The starting design was a nanobody set against the strands and neighboring loops of its target, a lipocalin-like domain-containing protein from Filimonas. Every structure and binding outcome described here was computed, not measured.

Target sequence: MSVKKRLFTWMGIAAMGSFAFYACSKEEETTNGLEVYSQSVLGRWNVVYQGQFNNTDTTRDTIVGTDADFMDFGKNDTVMSNTILFGEDTSPFTILNVQRFLIGADTVHNASLVSGMLNLYIRQPLTDSTYTQWWVDLKKAD

Starting design: EVQLVESGGGVVQPGGSLRLSCVASRITFSIYFMAWYRQTPGNQRDWLATIFPNGNADYADSVKGRFTVSRDNAKNTVYLQMNSLRPEDTALYYCRDERFDYWGQGTLVTVSS

Predicted structure:
């Protein structure tokens, strides 16, 4: 029996099981996206690069991550980290949506999460056209 | 190392439009924070817009509503659509990966009546 939605109306109890899997897939696609995203964030991430800049400056002083630089998002809703964003820190976190986290009292933006790579940043506006930004590029640990 | 090449500059009349392109090559990672800047002689480079990997964008007030940044990740390309151009938009335009200290040669836009 195919798990396809259209076949559900033709078949009996086995179709109910297939419908449940199909409904879960649909929820993942339309309504469960945040839950899938949140699960992908959990765990240890190693810093590849990090940096801080003001957009009025023409230079960038990019910092290569070391073995001591990391973020570890725990299932207990606590993140342990050592990054340019917070230094050495342990704080509660909440994933508000696919673009914003709360870590402690700070709003942290997610620029991307693709293929085991996660980029987080904090942007502090200074004027309507200038800002300071802190950022980290993270790679999922083994 | 990443290399960035801007193109699409030229001469247009006030009120005209241009579309700039920025092609990234030699990439070990996907392009991330991509920004457009412009520079007039004797001045520092001014930030215009940033496009994020997720497609969101921020704009300087001077170009908001007239310029639109977009990206095509399959082509490793960022675009700047410039509409309602003014003589004060005359400048050398650069794209940049905000993570790294690199500037290409830029592409010249001249808006003259």
């Amino acid at each position: 029996m195919s798990v396809k939605k259209r076949l559900f109306t033709w078949m009996g109890i086995a179709a109910m099981g297939s419908f449940a899997f199909y409904a879960c897939s649909k929820e993942e696609e339309t309504t469960n996206g945040l839950e899938v995203y949140s699960q992908s964030v959990l765990g240890r991430w190693n810093v590849v690069y990090q940096g801080q800049f003001n957009n009025t400056d023409t230079t960038r002083d990019t910092i290569v991550g070391t073995d001591a630089d990391f973020m570890d998002f725990g299932k207990n809703d606590t993140v342990m980290s050592n990054t340019i964003l917070f230094g050495e820190d342990t704080s509660p976190f909440t994933i508000l949506n696919v673009q914003r986290f709360l870590i402690g009292a700070d709003t942290v933006h997610n620029a991307s999460l693709v293929s085991g790579m996660l980029n987080l940043y904090i942007r502090q506006p200074l004027t309507d056209s200038t800002y300071t930004q802190w950022w980290v590029d993270l790679k999922k640990a083994d | 190392e990443v290399q960035l090449v801007e193109s699409g500059g030229g001469v247009v009349q006030p009120g005209g439009s241009l579309r700039l392109s920025c092609v990234a090559s030699r990439i070990t990672f996907s392009i991330y924070f991509m920004a457009w800047y412009r520079q007039t002689p004797g001045n520092q480079r001014d930030w215009l817009a940033t496009i994020f990997p997720n497609g969101n964008a921020d704009y300087a007030d001077s170009v908001k509503g007239r310029f639109t940044v977009s990206r095509d990740n399959a082509k490793n390309t960022v675009y700047l659509q410039m509409n309602s151009l003014r003589p004060e938009d005359t400048a050398l335009y650069y794209c940049r990966d905000e993570r790294f200290d690199y500037w290409g040669q830029g592409t010249l836009v001249t808006v003259s009546s």

Numbering runs sequentially along each chain, not by an antibody scheme. In CDR1, Phe29 and Phe33 rested on a largely hydrophobic target surface that included Val48, Met117, Tyr121 and Trp135. CDR2 lay by target Ala111, Arg123 and Tyr131, while CDR3 and several framework residues met the target loop from Thr58 to Thr62. Each variant was made from, and compared with, the best design so far, called the parent sequence.

The first variant combined Thr50Trp and Asn54Asp in CDR2. Thr50 had hydrogen-bonded to target Tyr131, and binder Asn54 had no consistent partner. The variant was predicted to bind more tightly and became the parent sequence. In a shifted pose, Trp50 lay against target Phe53, Asn54, Asn55, Tyr131 and Gln133, while Asp54 grazed target Gln99. The broad indole ring probably buried more surface, although neither edit was tested alone.

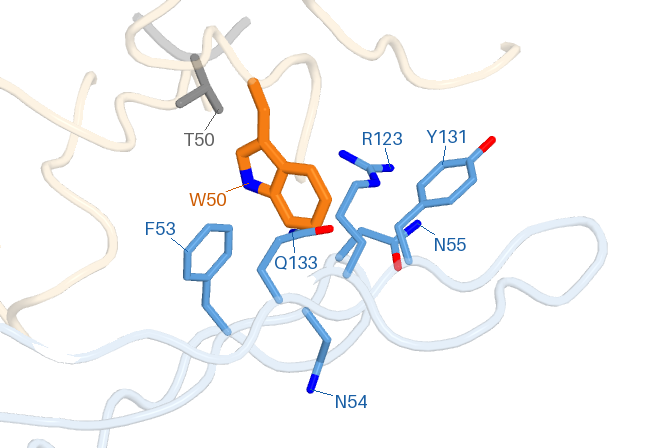
Thr50Trp, with the old side chain gray, the new one orange, and target residues including Phe53, Tyr131 and Gln133 blue. Throughout, dashed lines are the polar contacts of just the one model drawn; only those that persist from model to model count as bonds in the text.

Pro53Asn replaced a CDR2 proline that touched target Ala111 and Tyr121. Predicted binding tightened, and the edit was carried forward. Asn53 stayed against Ala111 and hydrogen-bonded to its backbone, a bond that proline cannot donate and a likely source of the gain.

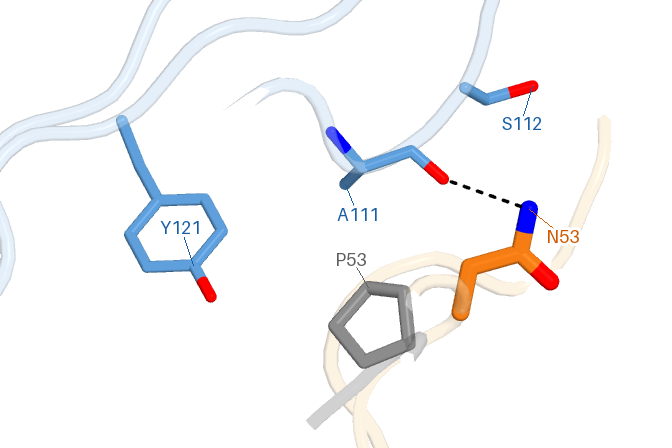
Pro53Asn beside target Ala111, Ser112 and Tyr121.

Phe52Leu in CDR2 came with Glu98Gly in CDR3. Phe52 had nestled among target Phe53, Tyr121 and Gln133. Glu98 had touched the same Phe53 and held target Arg60 through a salt bridge and a backbone hydrogen bond. This variant was predicted to bind far more weakly and could not be placed reliably on the target. Loss of the ring, loss of the charge or glycine's flexibility could each have contributed.

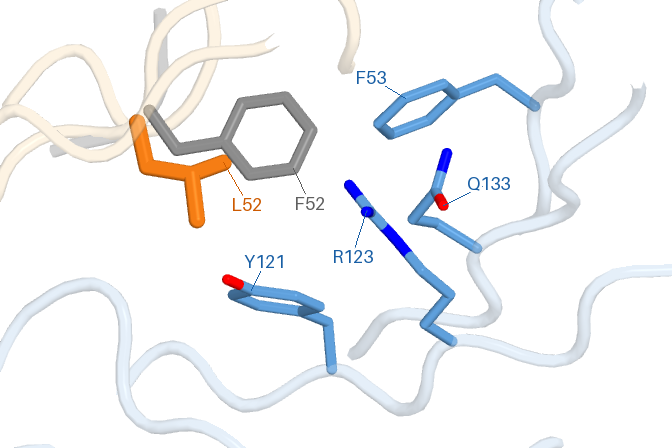
Phe52Leu laid onto the parent's pose, near target Phe53, Tyr121 and Gln133.

In CDR1, Tyr32Gln changed a residue in contact with target Ser112, Asn119 and Asp137. Predicted binding was essentially unchanged, and the parent sequence stayed. Gln32 still touched Asn119 and formed a hydrogen bond to Ser112, suggesting that a ring was dispensable here.

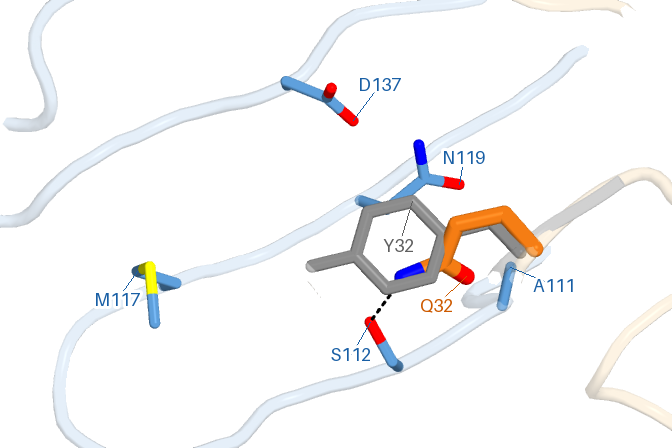
Tyr32Gln with target Ser112, Asn119 and Asp137.

Asp58Arg reversed the charge of a CDR2 residue that formed a salt bridge with target Arg123. Much weaker binding was predicted, with no dependable pose. The edit presumably turned attraction into repulsion between two arginines.

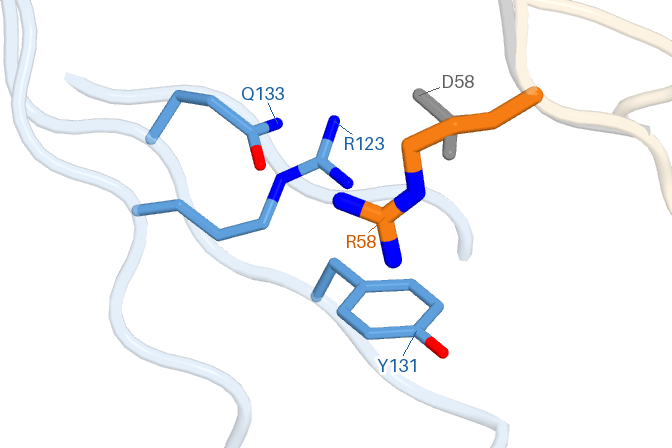
Asp58Arg overlaid on the parent's pose, by target Arg123, Tyr131 and Gln133.

Phe52Arg put a charged side chain where the binder's ring had met target Phe53, Tyr121 and Gln133. The variant was expected to bind far more weakly, and its placement was uncertain. Arginine probably fitted this aromatic patch poorly and may have been repelled by nearby target Arg123.

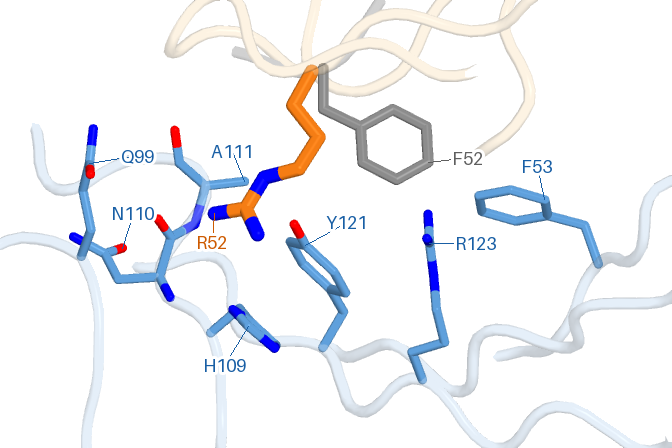
Phe52Arg laid onto the parent's pose, among target Phe53, Tyr121 and Arg123.

Asp54Ser shortened a CDR2 residue that by now lay against target Gln99 and Tyr121, hydrogen-bonding to Tyr121 and, through its own backbone, to Gln99. Computed binding weakened sharply, leaving no trustworthy pose. Serine can also form hydrogen bonds, so aspartate's reach or charge seems to have mattered.

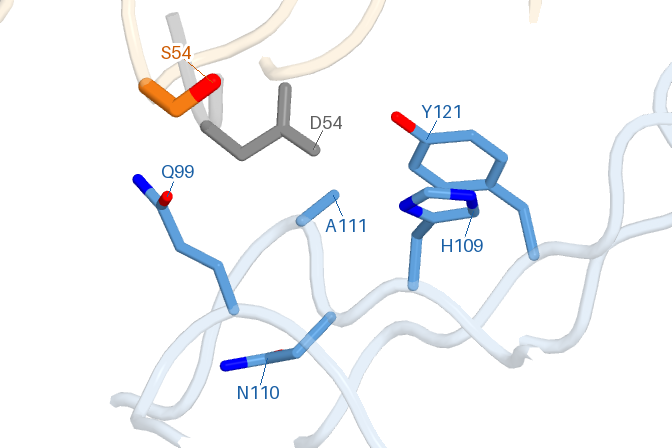
Asp54Ser overlaid on the parent's pose, near target Gln99, His109 and Tyr121.

Tyr32Trp was paired with the CDR2 edit Asn56Ile. Tyr32 had touched target Ser112, Asn119 and Asp137, and Asn56 had hydrogen-bonded to target Tyr121. Together they gave a variant predicted to bind more weakly, which was set aside. Trp32 spread across target Ala111, Asn119, Tyr121 and Trp135 and hydrogen-bonded to Asp137, but binder Phe33 lost its hold on Asn119, Tyr121 and Trp135. Ile56 found no lasting partner. The tryptophan may simply have displaced its neighbor, though the lost Asn56 bond could also explain the result.

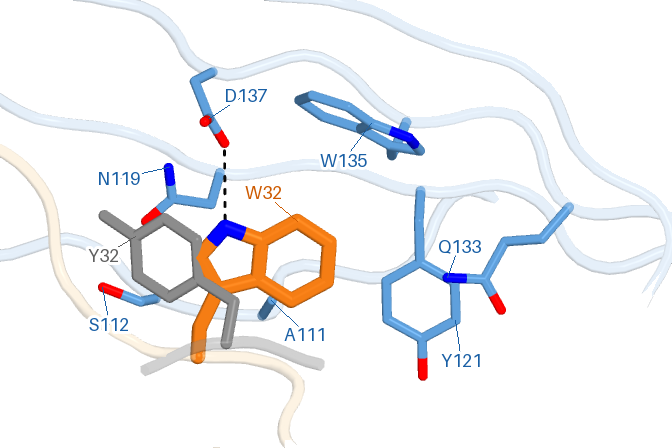
Tyr32Trp among target Asn119, Tyr121, Trp135 and Asp137.

Another variant joined Phe52Met, at the contact with target Phe53, Tyr121 and Gln133, to Asp101Asn in CDR3, where the aspartate had rested against target Arg60. It was predicted to bind much more weakly, and no clear arrangement emerged. Flexible methionine may have been a poor substitute for a flat ring, and removing a negative charge beside Arg60 may have added to the cost.

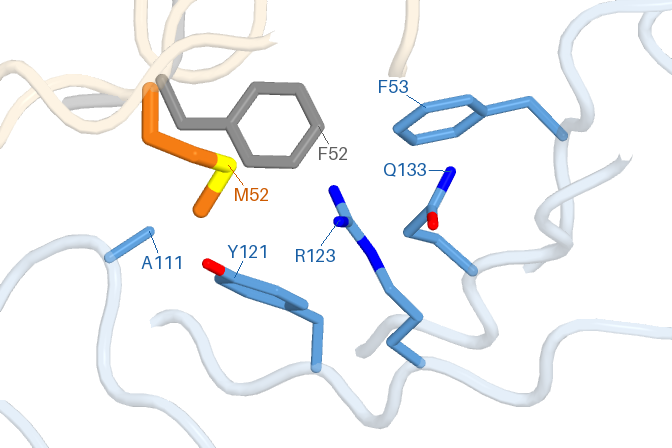
Phe52Met laid onto the parent's pose, with target Phe53, Tyr121 and Gln133.

Phe33Asp and Phe52Trp altered two binder rings that both touched target Phe53 and Tyr121. Phe33 also reached target Asn119 and Trp135, and Phe52 reached target Gln133. The prediction was for far weaker binding, without a reliable pose. Burying a carboxylate among aromatic rings is usually costly, and tryptophan may have been too bulky, but the effects could not be separated.

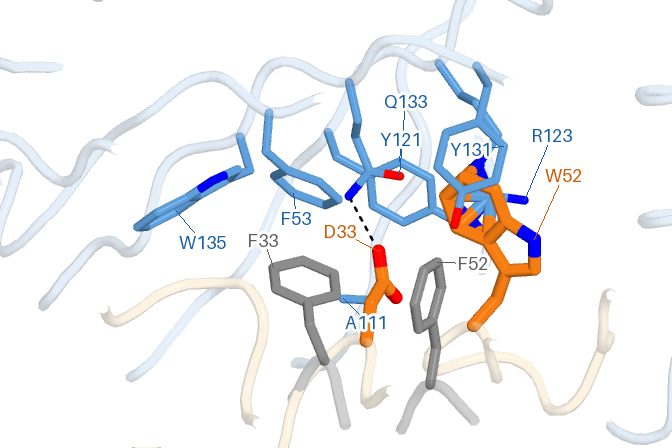
Phe52Trp and Phe33Asp with target Phe53, Tyr121 and Trp135.

Arg96His changed a CDR3 residue that hydrogen-bonded to the backbone of target Thr58 while sitting near the like charge of target Arg60. The variant was predicted to bind far more weakly and had no well-defined placement. Arginine's long reach to the backbone apparently outweighed any repulsion.

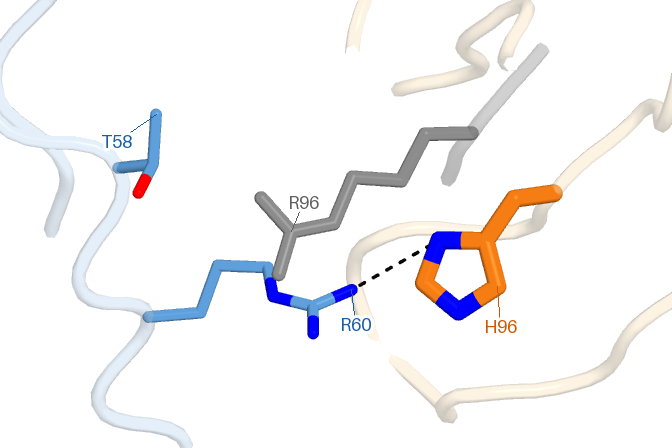
Arg96His with target Thr58 and Arg60.

Tyr32Val, at the contact with target Ser112, Asn119 and Asp137, accompanied Arg99Trp in CDR3. Arg99 had lain against target Trp135, formed a salt bridge with Asp137 and made a backbone hydrogen bond to target Thr62. Modelled binding was much weaker, and the pose was unresolved. Losing the salt bridge is a plausible cause, though valine may have contributed.

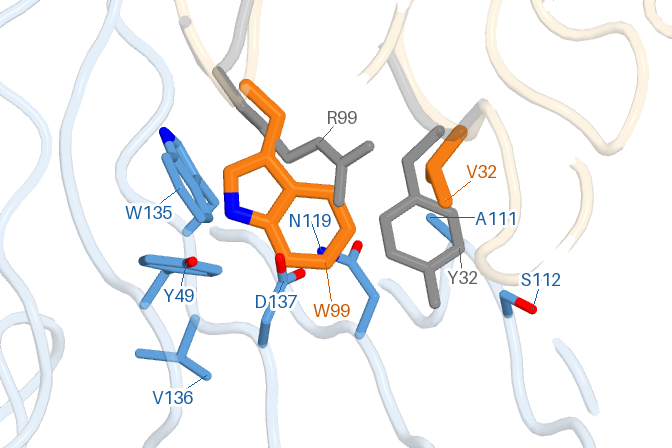
Arg99Trp and Tyr32Val overlaid on the parent's pose, near target Asn119, Trp135 and Asp137.

Ile31Leu and Tyr32Pro changed adjacent CDR1 residues. Ile31 had no persistent target contact, whereas Tyr32 met target Ser112, Asn119 and Asp137. This variant was predicted to bind more tightly and became the parent sequence. Leu31 likewise had no regular partner, Pro32 touched only Asn119, and binder Asn53 kept just its hydrogen bond to target Ala111. Binder Phe29, however, gained contacts with target Leu118, Asp137 and Leu138. The edits may have shaped the loop so that Phe29 seated better, but neither can be credited alone.

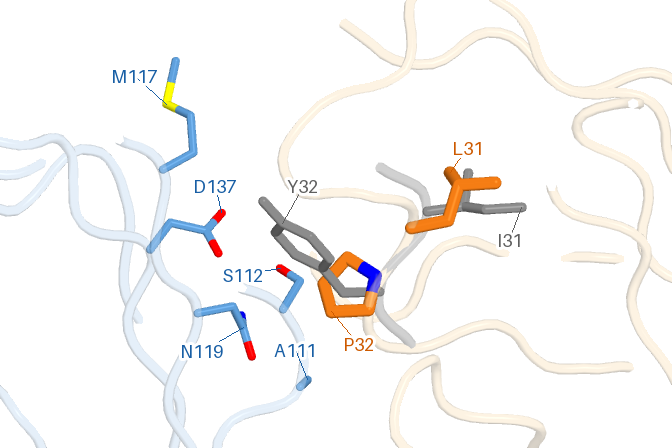
Tyr32Pro and Ile31Leu with target Ser112, Asn119 and Asp137.

Asn53Arg replaced the CDR2 residue bonded to the backbone of target Ala111. Predicted binding became far weaker, with no convincing pose. Arginine was probably too long to make that bond in a spot that had accommodated compact proline and asparagine.

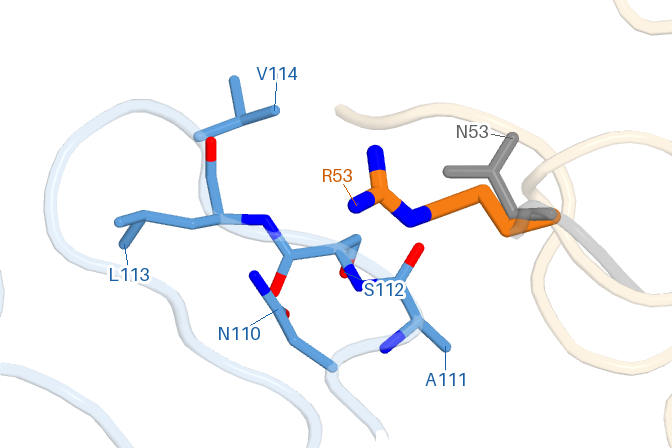
Asn53Arg laid onto the parent's pose, beside target Asn110, Ala111 and Ser112.

Asp54Ile and Arg99Val made two charged binder positions hydrophobic. Asp54 had bonded to target Gln99 and Tyr121, and Arg99 had engaged target Thr62, Trp135 and Asp137. The variant was predicted to bind much more weakly. The pose shifted, bringing Ile54 onto target Ser112, Leu113 and Val114, while Val99 touched target Tyr49 and kept the backbone bond to Thr62. Binder Phe29 lost target Met117, Leu118 and Asp137. The new contacts, including hydrogen bonds to target Tyr131, apparently could not repay the lost polar pairings and Phe29 packing.

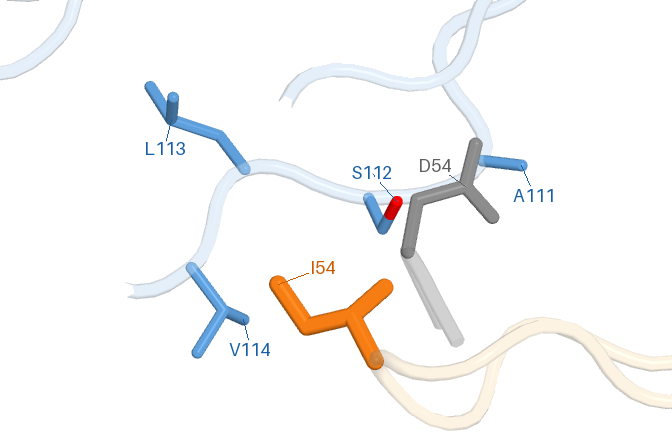
Asp54Ile, with the old binder laid onto the new pose, near target Ser112, Leu113 and Val114.

The best design overall carried Ile31Leu, Tyr32Pro, Thr50Trp, Pro53Asn and Asn54Asp. It was predicted to bind far more tightly than the starting design, with a confidently modelled interface.

Final design: EVQLVESGGGVVQPGGSLRLSCVASRITFSLPFMAWYRQTPGNQRDWLAWIFNDGNADYADSVKGRFTVSRDNAKNTVYLQMNSLRPEDTALYYCRDERFDYWGQGTLVTVSS

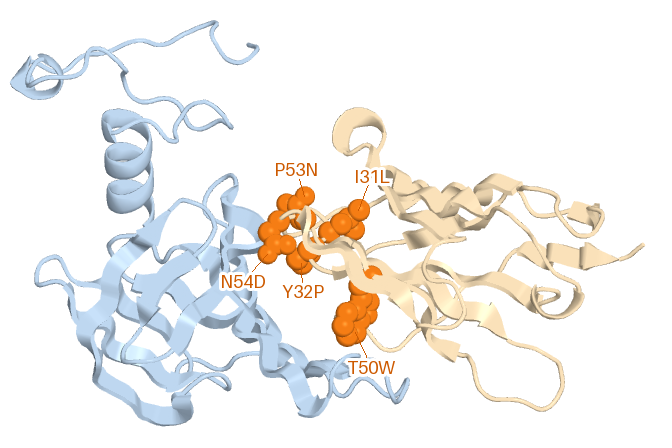
The final complex, with the target pale blue, the binder pale orange, and side chains that differ from the start as orange spheres.

Against this target, the predictions favored an aromatic core: binder Phe33, Trp50 and Phe52 around target Phe53, with binder Phe29 seated by target Met117, Leu118 and Leu138. Around that core they favored well-matched polar groups. Single edits supported binder Asn53 at the target Ala111 backbone, Asp54 by target Gln99 and Tyr121, Asp58 opposite target Arg123, and Arg96 at the target Thr58 backbone. Paired edits suggested, less directly, keeping the salt bridges from binder Glu98 and Arg99 to target Arg60 and Asp137, respectively. Binder position 32 needed no ring, and proline did well there alongside Leu31. The predictions argued against replacing binder Phe52, crowding or charging Phe33, putting a long side chain at binder position 53, and removing or reversing charges that had partners on the target.